# A nanobody against a DUF4440 protein

A histidine sits on one of the target's strands, next to an aspartate in the adjoining loop, and several side chains of the starting nanobody gather around this pair. The target is a DUF4440 domain-containing protein from Actinomycetes, possibly just one domain of it. Every structure and effect described here is computed, and none is measured.

Target sequence: MTGKDAMDLVDAERHLHAAQRCGDLDALDALLHPRVVGAGPDGALFTKADDLDTYRSGSLRILRLEEEAVTVRDEGKTGVTDLIATVEAIHDGTETVARLRYTRLWVHQDSRWRVIAATYAPR

Starting nanobody: EVQLVESGGGLVQAGESLRLSCAASGSISNAASMGWYRQPPGKQREGVAAITRYFGTIYAESVKGRFAISKANAKNTVYLQMNSLRPEDTAVYYCKVRIRGQDYWGQGTQVTVSS

Backbone model:
Amino acid sequence: MTGKDAMDLVDAERHLHAAQRCGDLDALDALLHPRVVGAGPDGALFTKADDLDTYRSGSLRILRLEEEAVTVRDEGKTGVTDLIATVEAIHDGTETVARLRYTRLWVHQDSRWRVIAATYAPR
Amino acid sequence: EVQLVESGGGLVQAGESLRLSCAASGSISNAASMGWYRQPPGKQREGVAAITRYFGTIYAESVKGRFAISKANAKNTVYLQMNSLRPEDTAVYYCKVRIRGQDYWGQGTQVTVSS
């Protein structure tokens, strides 16, 4: 019985990145808490609706996402994922490659993990 | 509906600077992206610089190190500082803001850089 909750959270993180890469709105909706708060590199806050709108509109298209340093800490009802990823994307017609640190706080509710807070920072 | 008004264009000599402003009629603090595009004479419109939700600021390779984009949420204004201007920067510059899935464009402001 090896770390089932930790594996579930790792799987949730991977599912989130796959949903972001594909623009899968149903998966994103399932993985984001209704009251999630995100903070971008400039410190501006955004909501679940804001996050979904970015993918719905096609404003952001992820071409490649490579995870490197992944840390997962499962505390049972809450968890933290922290990772560095290299992201190649097209944003409103402009191609960019960025190395970003993602830190996410997750809550375990109704037998599922949902992101309730997230930050993004260039590295 | 958000209206955008660009200002700050003009005629300058190569090597000089200009600062473009884009005033929005409503709040831009929750925009998914905001940025500047340009259309050189006889060419297609191209991206110049943007402030993005997830990546911060991004720049076209041709302007990196010379241009800087910024915003003032309290003034609902986006800026483009253009330094070390070159004749190839000559174009009509457009502001664009994306809010709640809708794109809003300004009317454009002419920047002409003489050699």
């Amino acid at each position: 019985m090896t770390g089932k909750d930790a594996m579930d959270l790792v799987d949730a993180e991977r599912h989130l990145h796959a949903a972001q890469r594909c623009g899968d709105l149903d998966a994103l909706d399932a993985l984001l808490h209704p009251r999630v708060v995100g903070a971008g590199p400039d410190g501006a806050l955004f909501t679940k609706a804001d996050d979904l709108d970015t993918y719905r509109s096609g404003s952001l298209r992820i071409l490649r996402l490579e995870e490197e340093a992944v840390t997962v800490r499962d505390e049972g009802k809450t968890g933290v994922t922290d990772l560095i990823a290299t992201v190649e994307a097209i944003h409103d017609g402009t191609e960019t490659v960025a190395r970003l640190r993602y830190t996410r706080l997750w809550v375990h509710q109704d037998s599922r993990w949902r992101v309730i807070a997230a930050t993004y920072a260039p590295r | 509906e958000v209206q955008l008004v660009e200002s700050g264009g003009g005629l300058v000599q190569a090597g000089e600077s200009l600062r473009l402003s884009c005033a929005a009629s409503g709040s831009i603090s929750n925009a998914a992206s905001m940025g500047w595009y340009r259309q050189p004479p006889g060419k297609q419109r191209e991206g110049v610089a943007a402030i993005t939700r997830y990546f911060g600021t991004i720049y076209a390779e041709s302007v990196k190190g010379r241009f800087a984009i910024s915003k003032a949420n309290a003034k609902n204004t986006v800026y483009l500082q253009m330094n070390s201007l070159r004749p190839e920067d000559t174009a009509v510059y457009y502001c664009k803001v994306r809010i709640r899935g809708q794109d809003y464009w300004g009317q454009g402001t002419q920047v002409t850089v003489s050699s």

Numbering runs sequentially along each chain, with no antibody scheme. Each mutant is made from, and compared with, the best design so far.

## CDR3 and the histidine's surroundings

The binder's Arg98, in CDR3, hydrogen-bonds to the target's Ser57 and rests against both Ser57 and Ser59. With tyrosine in place of Arg98, does the binder bind more or less avidly?

Prediction: less avidly, it seems. The model cannot place this mutant with confidence. Perhaps the flexible arginine suits these serines better than a rigid ring does in this pose.

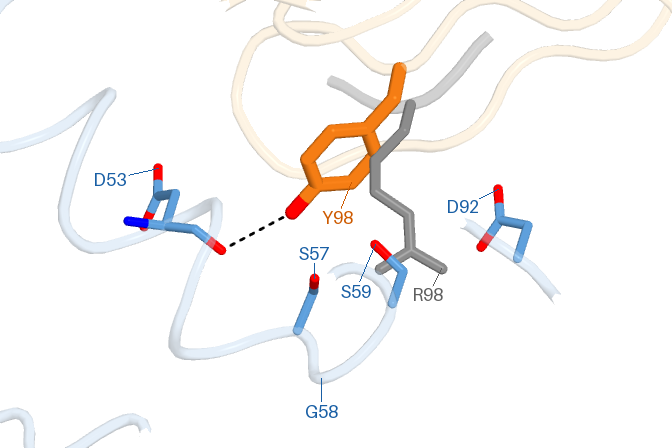
Tyrosine in place of Arg98 near the target's Asp53, Ser57, Ser59 and Asp92, with the old side chain gray, the new one orange and target residues blue. In every panel, a dashed line is a polar contact in that particular model; the text counts only contacts that most of the models share.

Ile58, in CDR2, lies against the target's His91, Thr94 and Thr96. Does a mutant with alanine in place of Ile58 retain less affinity than the best design so far?

Prediction: no, it retains about the same. Alanine reaches only Thr96, while the binder's Arg98 gains a salt bridge to the target's Asp92, which may offset the lost packing. Isoleucine stays.

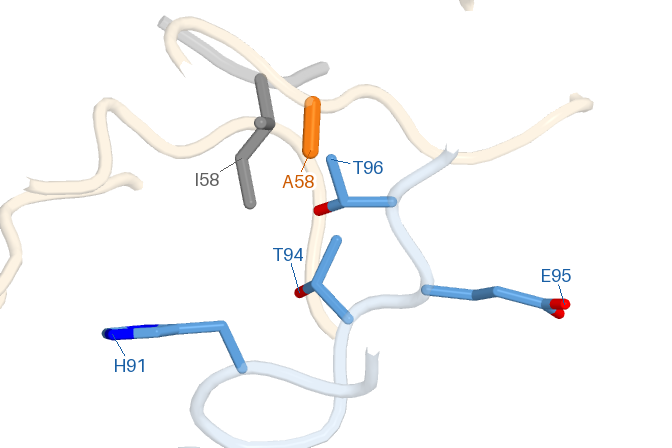
Alanine in place of Ile58, beside the target's His91, Thr94 and Thr96.

Ser33, in CDR1, hydrogen-bonds to the target's Asp92. Is complex formation favored or disfavored by asparagine in place of Ser33?

Prediction: neither, to any clear degree. Asparagine hydrogen-bonds to the target's Ser59 and His91 instead, and leans on the histidine. One set of polar contacts seems as good as another, and serine stays.

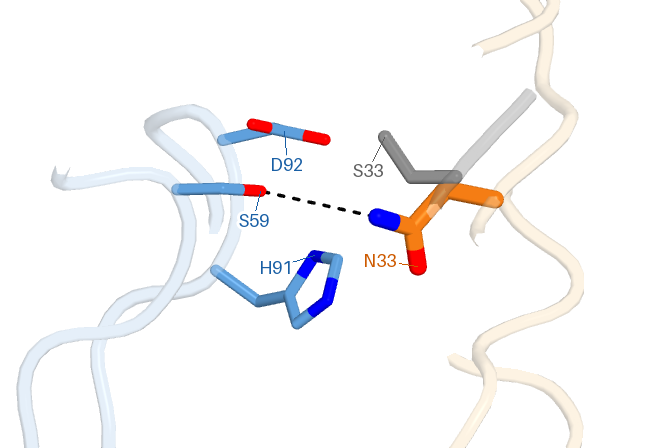
Asparagine in place of Ser33, with the target's Ser59, His91 and Asp92.

## The helix and neighboring strands

The ring of Tyr54, in CDR2, contacts the target's Phe46, Thr54, Leu60 and Tyr120, and the residue hydrogen-bonds to the target's Asp51. Is it true that a mutant with valine in place of Tyr54 binds about as well as the best design so far?

Prediction: false; it binds worse. No reliable pose emerges. Valine is probably too short to fill this partly aromatic space, and it has no hydroxyl to offer the aspartate.

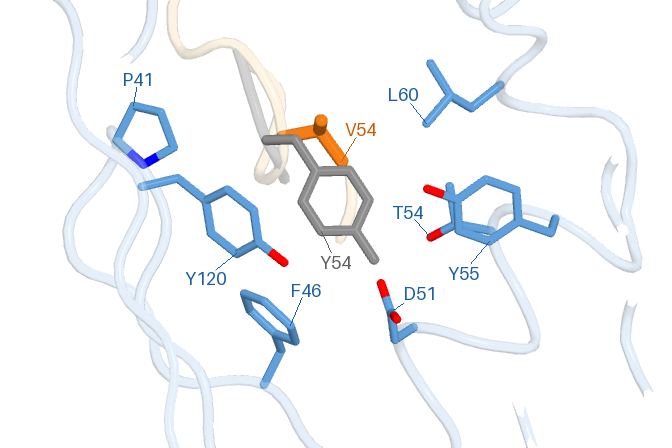
Valine in place of Tyr54, among the target's Phe46, Asp51, Thr54, Leu60 and Tyr120.

Ala32 in CDR1 only grazes the target's Thr54, and Arg100 in CDR3 only grazes its Asp53. With asparagine in place of both Ala32 and Arg100, is binding more or less avid?

Prediction: less avid, apparently. The docking becomes uncertain. Such faint starting contacts do not explain the loss, and neither mutation can be blamed alone.

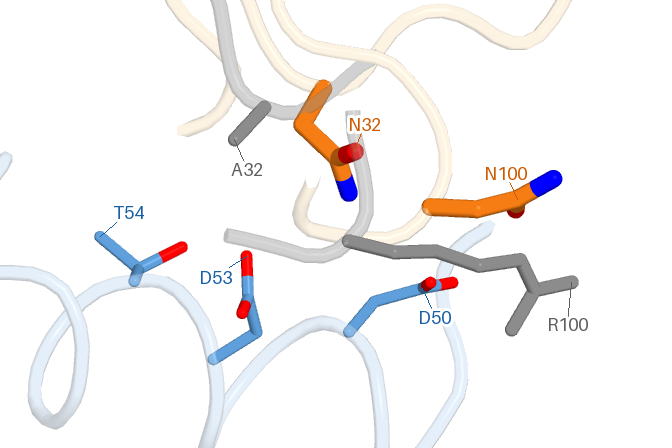
Asparagines in place of Ala32 and Arg100, near the target's Asp50, Asp53 and Thr54.

Return to the binder's Ser33 and its hydrogen bond to the target's Asp92. Does a mutant with threonine in place of Ser33 retain less affinity?

Prediction: no, about the same. Threonine rests against the target's His91. The binder's Tyr37 switches its hydrogen bond from the backbone of Asp92 to the side chain, and its Phe55 loses touch with the target's Thr96. Position 33 appears tolerant of small polar residues, and serine remains.

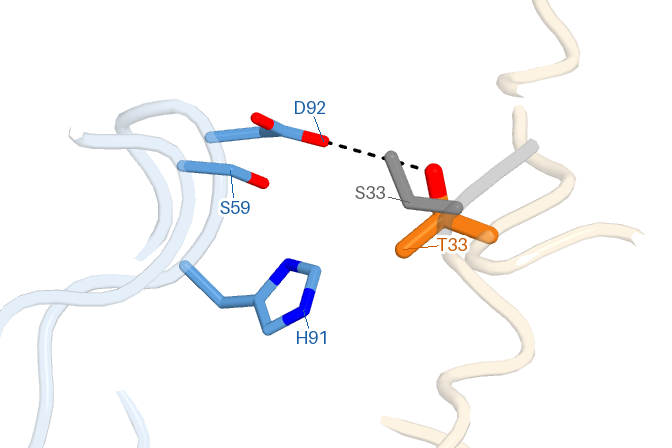
Threonine in place of Ser33, near the target's Ser59, His91 and Asp92.

Phe55, in CDR2, covers a largely hydrophobic target patch of Leu60, Val87, Ala89, His91, Thr96, Ala98 and Leu100. Gly101, in CDR3, makes a backbone hydrogen bond to the target's Asp53. Is complex formation favored or disfavored by tyrosine in place of both Phe55 and Gly101?

Prediction: disfavored. The model settles on no trustworthy arrangement. Replacing glycine with a large ring could strain the loop, but this pair cannot separate the two effects.

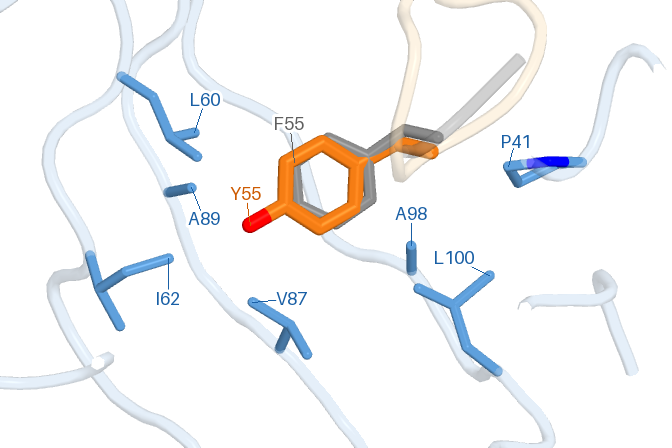
Tyrosine in place of Phe55, facing the target's Leu60, Val87, Ala89, Ala98 and Leu100.

## The CDR2 and CDR1 contacts

Thr52, in CDR2, sits against the target's His91. Is it true that valine in place of Thr52 leaves binding about equal?

Prediction: false; the mutant binds far better. Valine touches the target's Leu60 as well as His91, and the pose shifts. The binder's Ser33 trades Asp92 for a hydrogen bond to His91, and its Tyr37 bonds to the side chain of Asp92 instead of the backbone. Its Tyr54 leaves the target's Phe46 and gains a backbone hydrogen bond to the target's Tyr102.

Valine has nearly the shape of threonine, with a methyl for the hydroxyl, so the likely lesson is that this spot prefers a nonpolar group. This mutant becomes the best design so far.

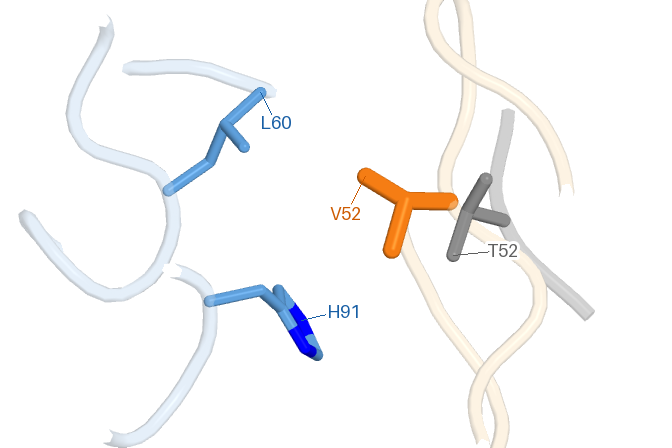
Valine in place of Thr52, with the target's Leu60 and His91.

Asn30, in CDR1, just brushes the target's Leu45 and Asp50. With glycine in place of Asn30, is binding more or less avid?

Prediction: apparently neither. Glycine brushes the same residues. Elsewhere, the binder's Tyr54 regains the target's Phe46, Arg98 forms a salt bridge with the target's Asp53, and Ser33 loses its bond to His91. The asparagine side chain seems to contribute little here, but the mutation is not kept.

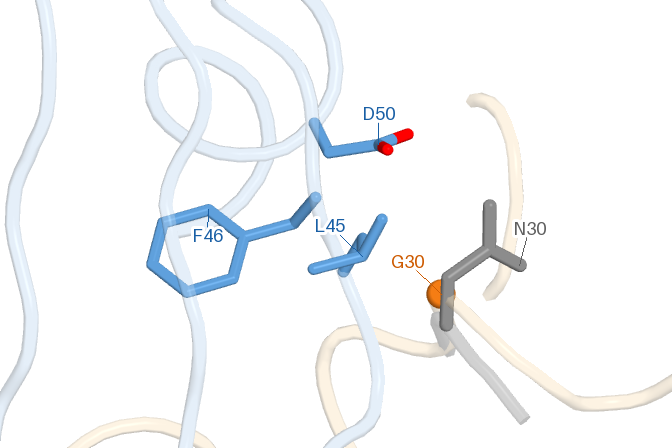
Glycine in place of Asn30, near the target's Leu45, Phe46 and Asp50.

The binder's Ile58 still lies across the target's His91, Thr94 and Thr96. Does a mutant with histidine in place of Ile58 retain less affinity?

Prediction: yes, far less. Histidine contacts only Thr96, and the binder's Tyr54 loses its backbone bond to the target's Tyr102. Alanine gave up the same packing harmlessly, though in the earlier pose, so a poorly fitting polar ring may matter more than the missing contacts.

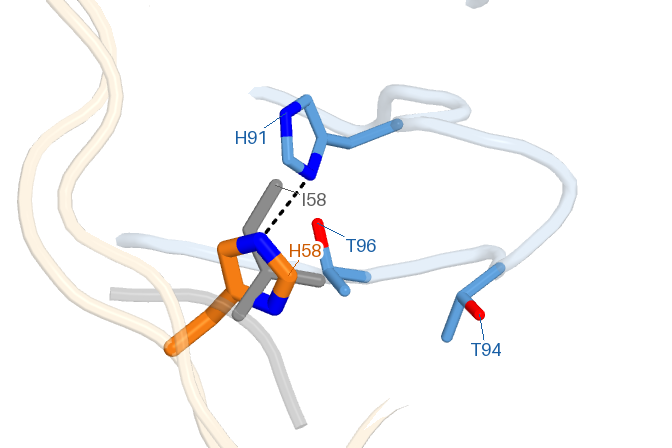
Histidine in place of Ile58, beside the target's His91, Thr94 and Thr96.

## CDR3 and the residues behind the loops

In the current pose, the binder's Arg98 simply rests against the target's Ser57. Is complex formation favored or disfavored by tyrosine in place of Arg98 in this setting?

Prediction: strongly favored. The ring lies against both Asp53 and Ser57 on the target's helix. The binder's Ala32 also reaches Asp53, and its Tyr54 picks up a hydrogen bond to the target's Asp51. Its Ser33 lets go of His91, and its Phe55 of the target's Leu100.

This very mutation was unfavorable in the starting design. The pose adopted with Val52 probably leaves arginine little to do and presents the helix to a flat ring. Tyr98 is carried forward.

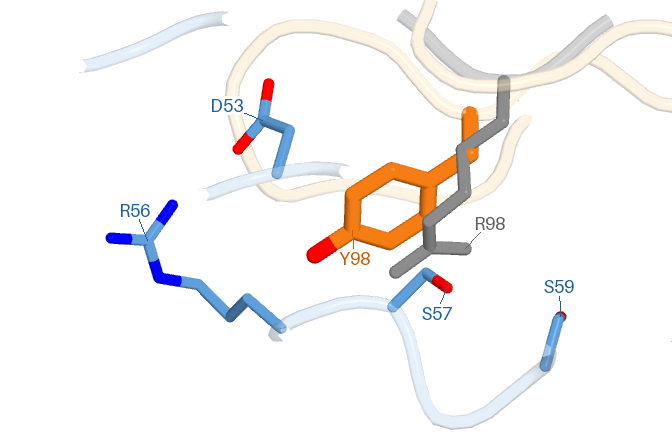
Tyrosine in place of Arg98, by the target's Asp53, Arg56, Ser57 and Ser59.

Met34, in CDR1, makes no lasting contact with the target. Is it true that valine in place of Met34 leaves binding about equal?

Prediction: true. Valine makes no lasting contact either, as suits a position that usually points into a nanobody's core. Methionine stays.

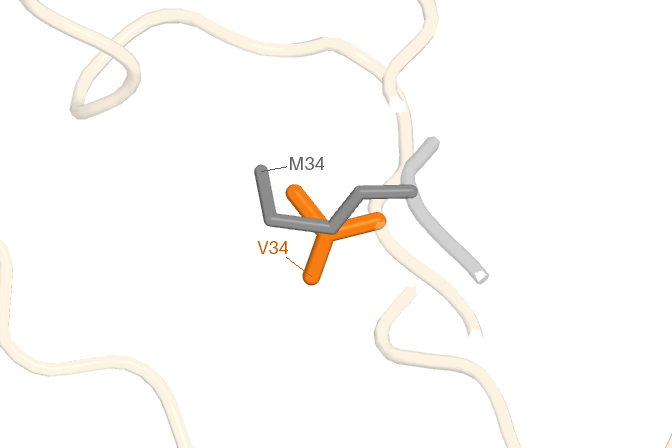
Valine in place of Met34, with no target residue close enough to be drawn.

Lys96, in CDR3, forms a salt bridge with the target's Asp92 and a hydrogen bond to its Ser59. With threonine in place of Lys96, is binding more or less avid?

Prediction: far less avid, it seems. The model finds no convincing placement. Threonine lacks both the positive charge and the reach that these contacts probably require.

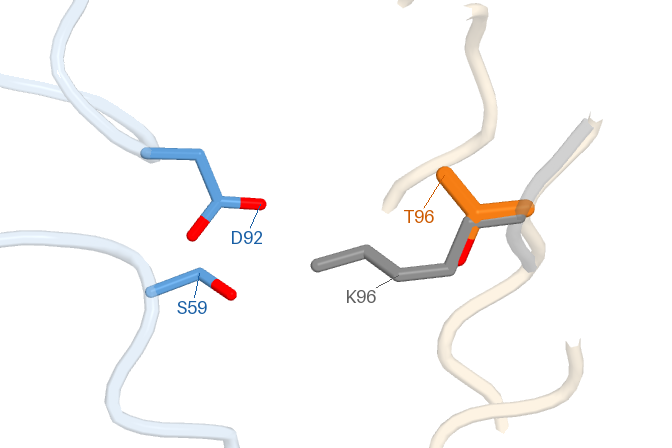
Threonine in place of Lys96, laid onto the earlier design's pose, with the target's Ser59 and Asp92.

The binder's Tyr98 lies along the target's Asp53 and Ser57. Does a mutant with threonine in place of Tyr98 retain less affinity?

Prediction: yes, it retains less. Threonine makes no steady contact, and the binder's Ala32 loses Asp53. New packing of the binder's Arg53 against the target's Thr54, and of Phe55 against Leu100, does not compensate. In this pose, position 98 seems to need a broad side chain that reaches the helix.

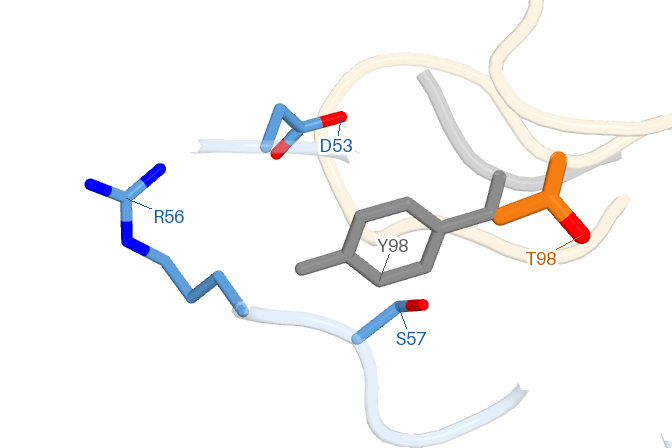
Threonine in place of Tyr98, near the target's Asp53, Arg56 and Ser57.

Consider the binder's Lys96 again, bonded to the target's Ser59 and Asp92. Is complex formation favored or disfavored by tyrosine in place of Lys96?

Prediction: disfavored. Tyrosine holds no steady contact despite its length. With both a small and a large neutral residue falling short, the lysine's charge is probably what counts.

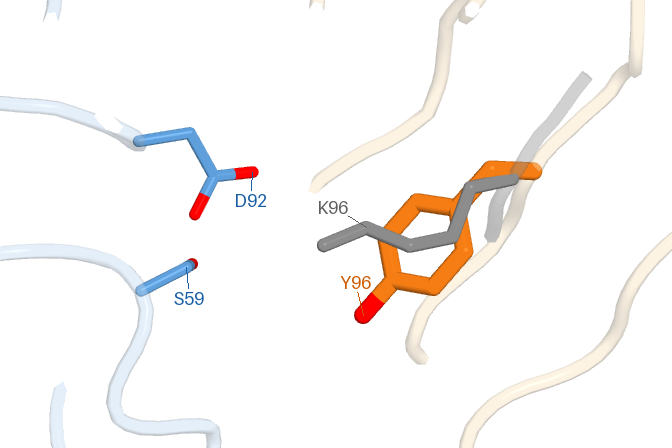
Tyrosine in place of Lys96, with the target's Ser59 and Asp92.

## CDR2 against the strands

The binder's Phe55 now contacts the target's Leu60, Val87, Ala89, Thr96 and Ala98. Is it true that tyrosine in place of Phe55, on its own, leaves binding about equal?

Prediction: true. The ring exchanges Leu60 for the target's Leu100, and tyrosine hydrogen-bonds to Thr96 and to the target backbone at Val87, Thr96, Val97 and Ala98. The binder's Arg53 also meets the target's Thr54. The new bonds may merely repay the cost of burying a hydroxyl, and the mutation is not kept. This casts suspicion on tyrosine at 101 in the earlier pair, although the background has since changed.

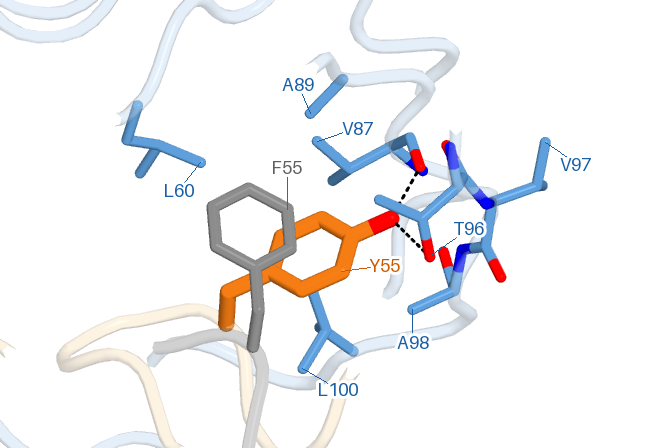
Tyrosine in place of Phe55, among the target's Leu60, Val87, Ala89, Thr96, Val97, Ala98 and Leu100.

Phe55 occupies that same patch, while the binder's Arg100 makes a backbone hydrogen bond to the target's Asp53. With isoleucine in place of Phe55 and histidine in place of Arg100, is binding more or less avid?

Prediction: more avid, it seems. Isoleucine touches only the target's Leu60 and Val87, histidine keeps the backbone bond, and the binder's Arg53 settles against the target's Thr54. The contacts do not explain the gain, and neither mutation can claim it alone. Both are carried forward.

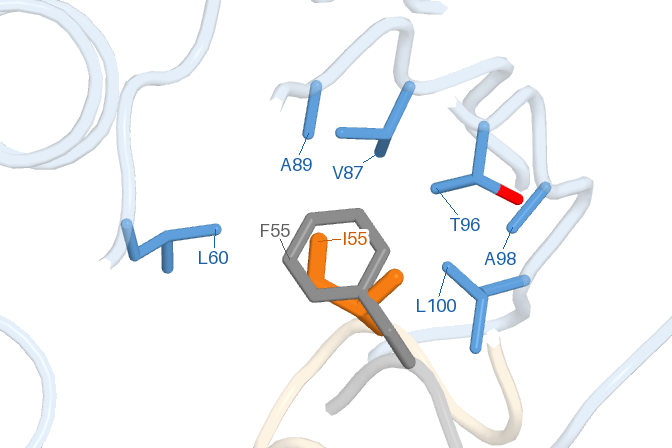
Isoleucine in place of Phe55, with the target's Leu60, Val87, Ala89, Thr96, Ala98 and Leu100.

Tyr59, in CDR2, only skims the target's Thr94 and Glu95. Does a mutant with leucine in place of Tyr59 retain less affinity?

Prediction: no, about the same. Leucine skims the same residues, suggesting that this position is peripheral. Tyrosine stays.

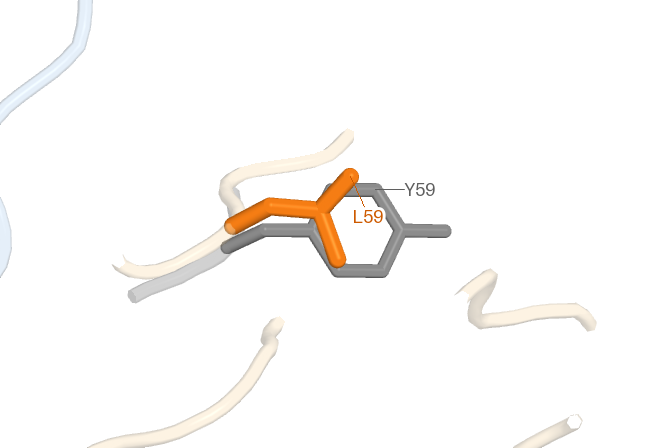
Leucine in place of Tyr59, with no target residue close enough to be drawn.

## The whole interface

The best design overall has valine in place of Thr52, isoleucine in place of Phe55, tyrosine in place of Arg98 and histidine in place of Arg100. Its interface is modelled with confidence, and it is predicted to bind far better than the starting nanobody.

Final sequence: EVQLVESGGGLVQAGESLRLSCAASGSISNAASMGWYRQPPGKQREGVAAIVRYIGTIYAESVKGRFAISKANAKNTVYLQMNSLRPEDTAVYYCKVYIHGQDYWGQGTQVTVSS

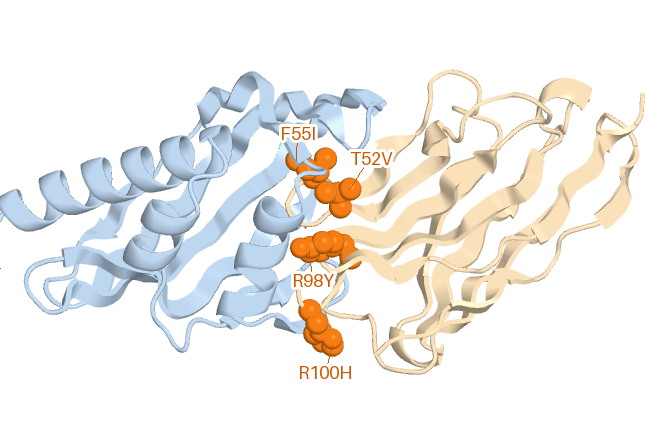
The final complex, with the target pale blue, the binder pale orange and the side chains that differ from the start as orange spheres.

So what does this target want? In CDR2, the predictions favor nonpolar valine at 52 against the target's Leu60 and His91, and tyrosine at 54 among its aromatic residues and Asp51. Position 55 accepts a ring or, alongside His100, isoleucine, while isoleucine at 58 covers the target's His91, Thr94 and Thr96.

In CDR3, they favor lysine at 96 for the target's Asp92 and, once Val52 is present, tyrosine at 98 against the helix. The backbone at binder positions 100 and 101 holds the target's Asp53. The binder's Tyr37, Arg53 and Lys71 also contact the target's Asp92, Asp50 and Asp42 respectively, though none is tested by mutation.

Binder positions 30, 33, 34 and 59 tolerate the changes tried. The predictions argue against shrinking Tyr54 or Tyr98, placing histidine at 58, removing the charge of Lys96 and, less certainly, putting a bulky ring in place of Gly101.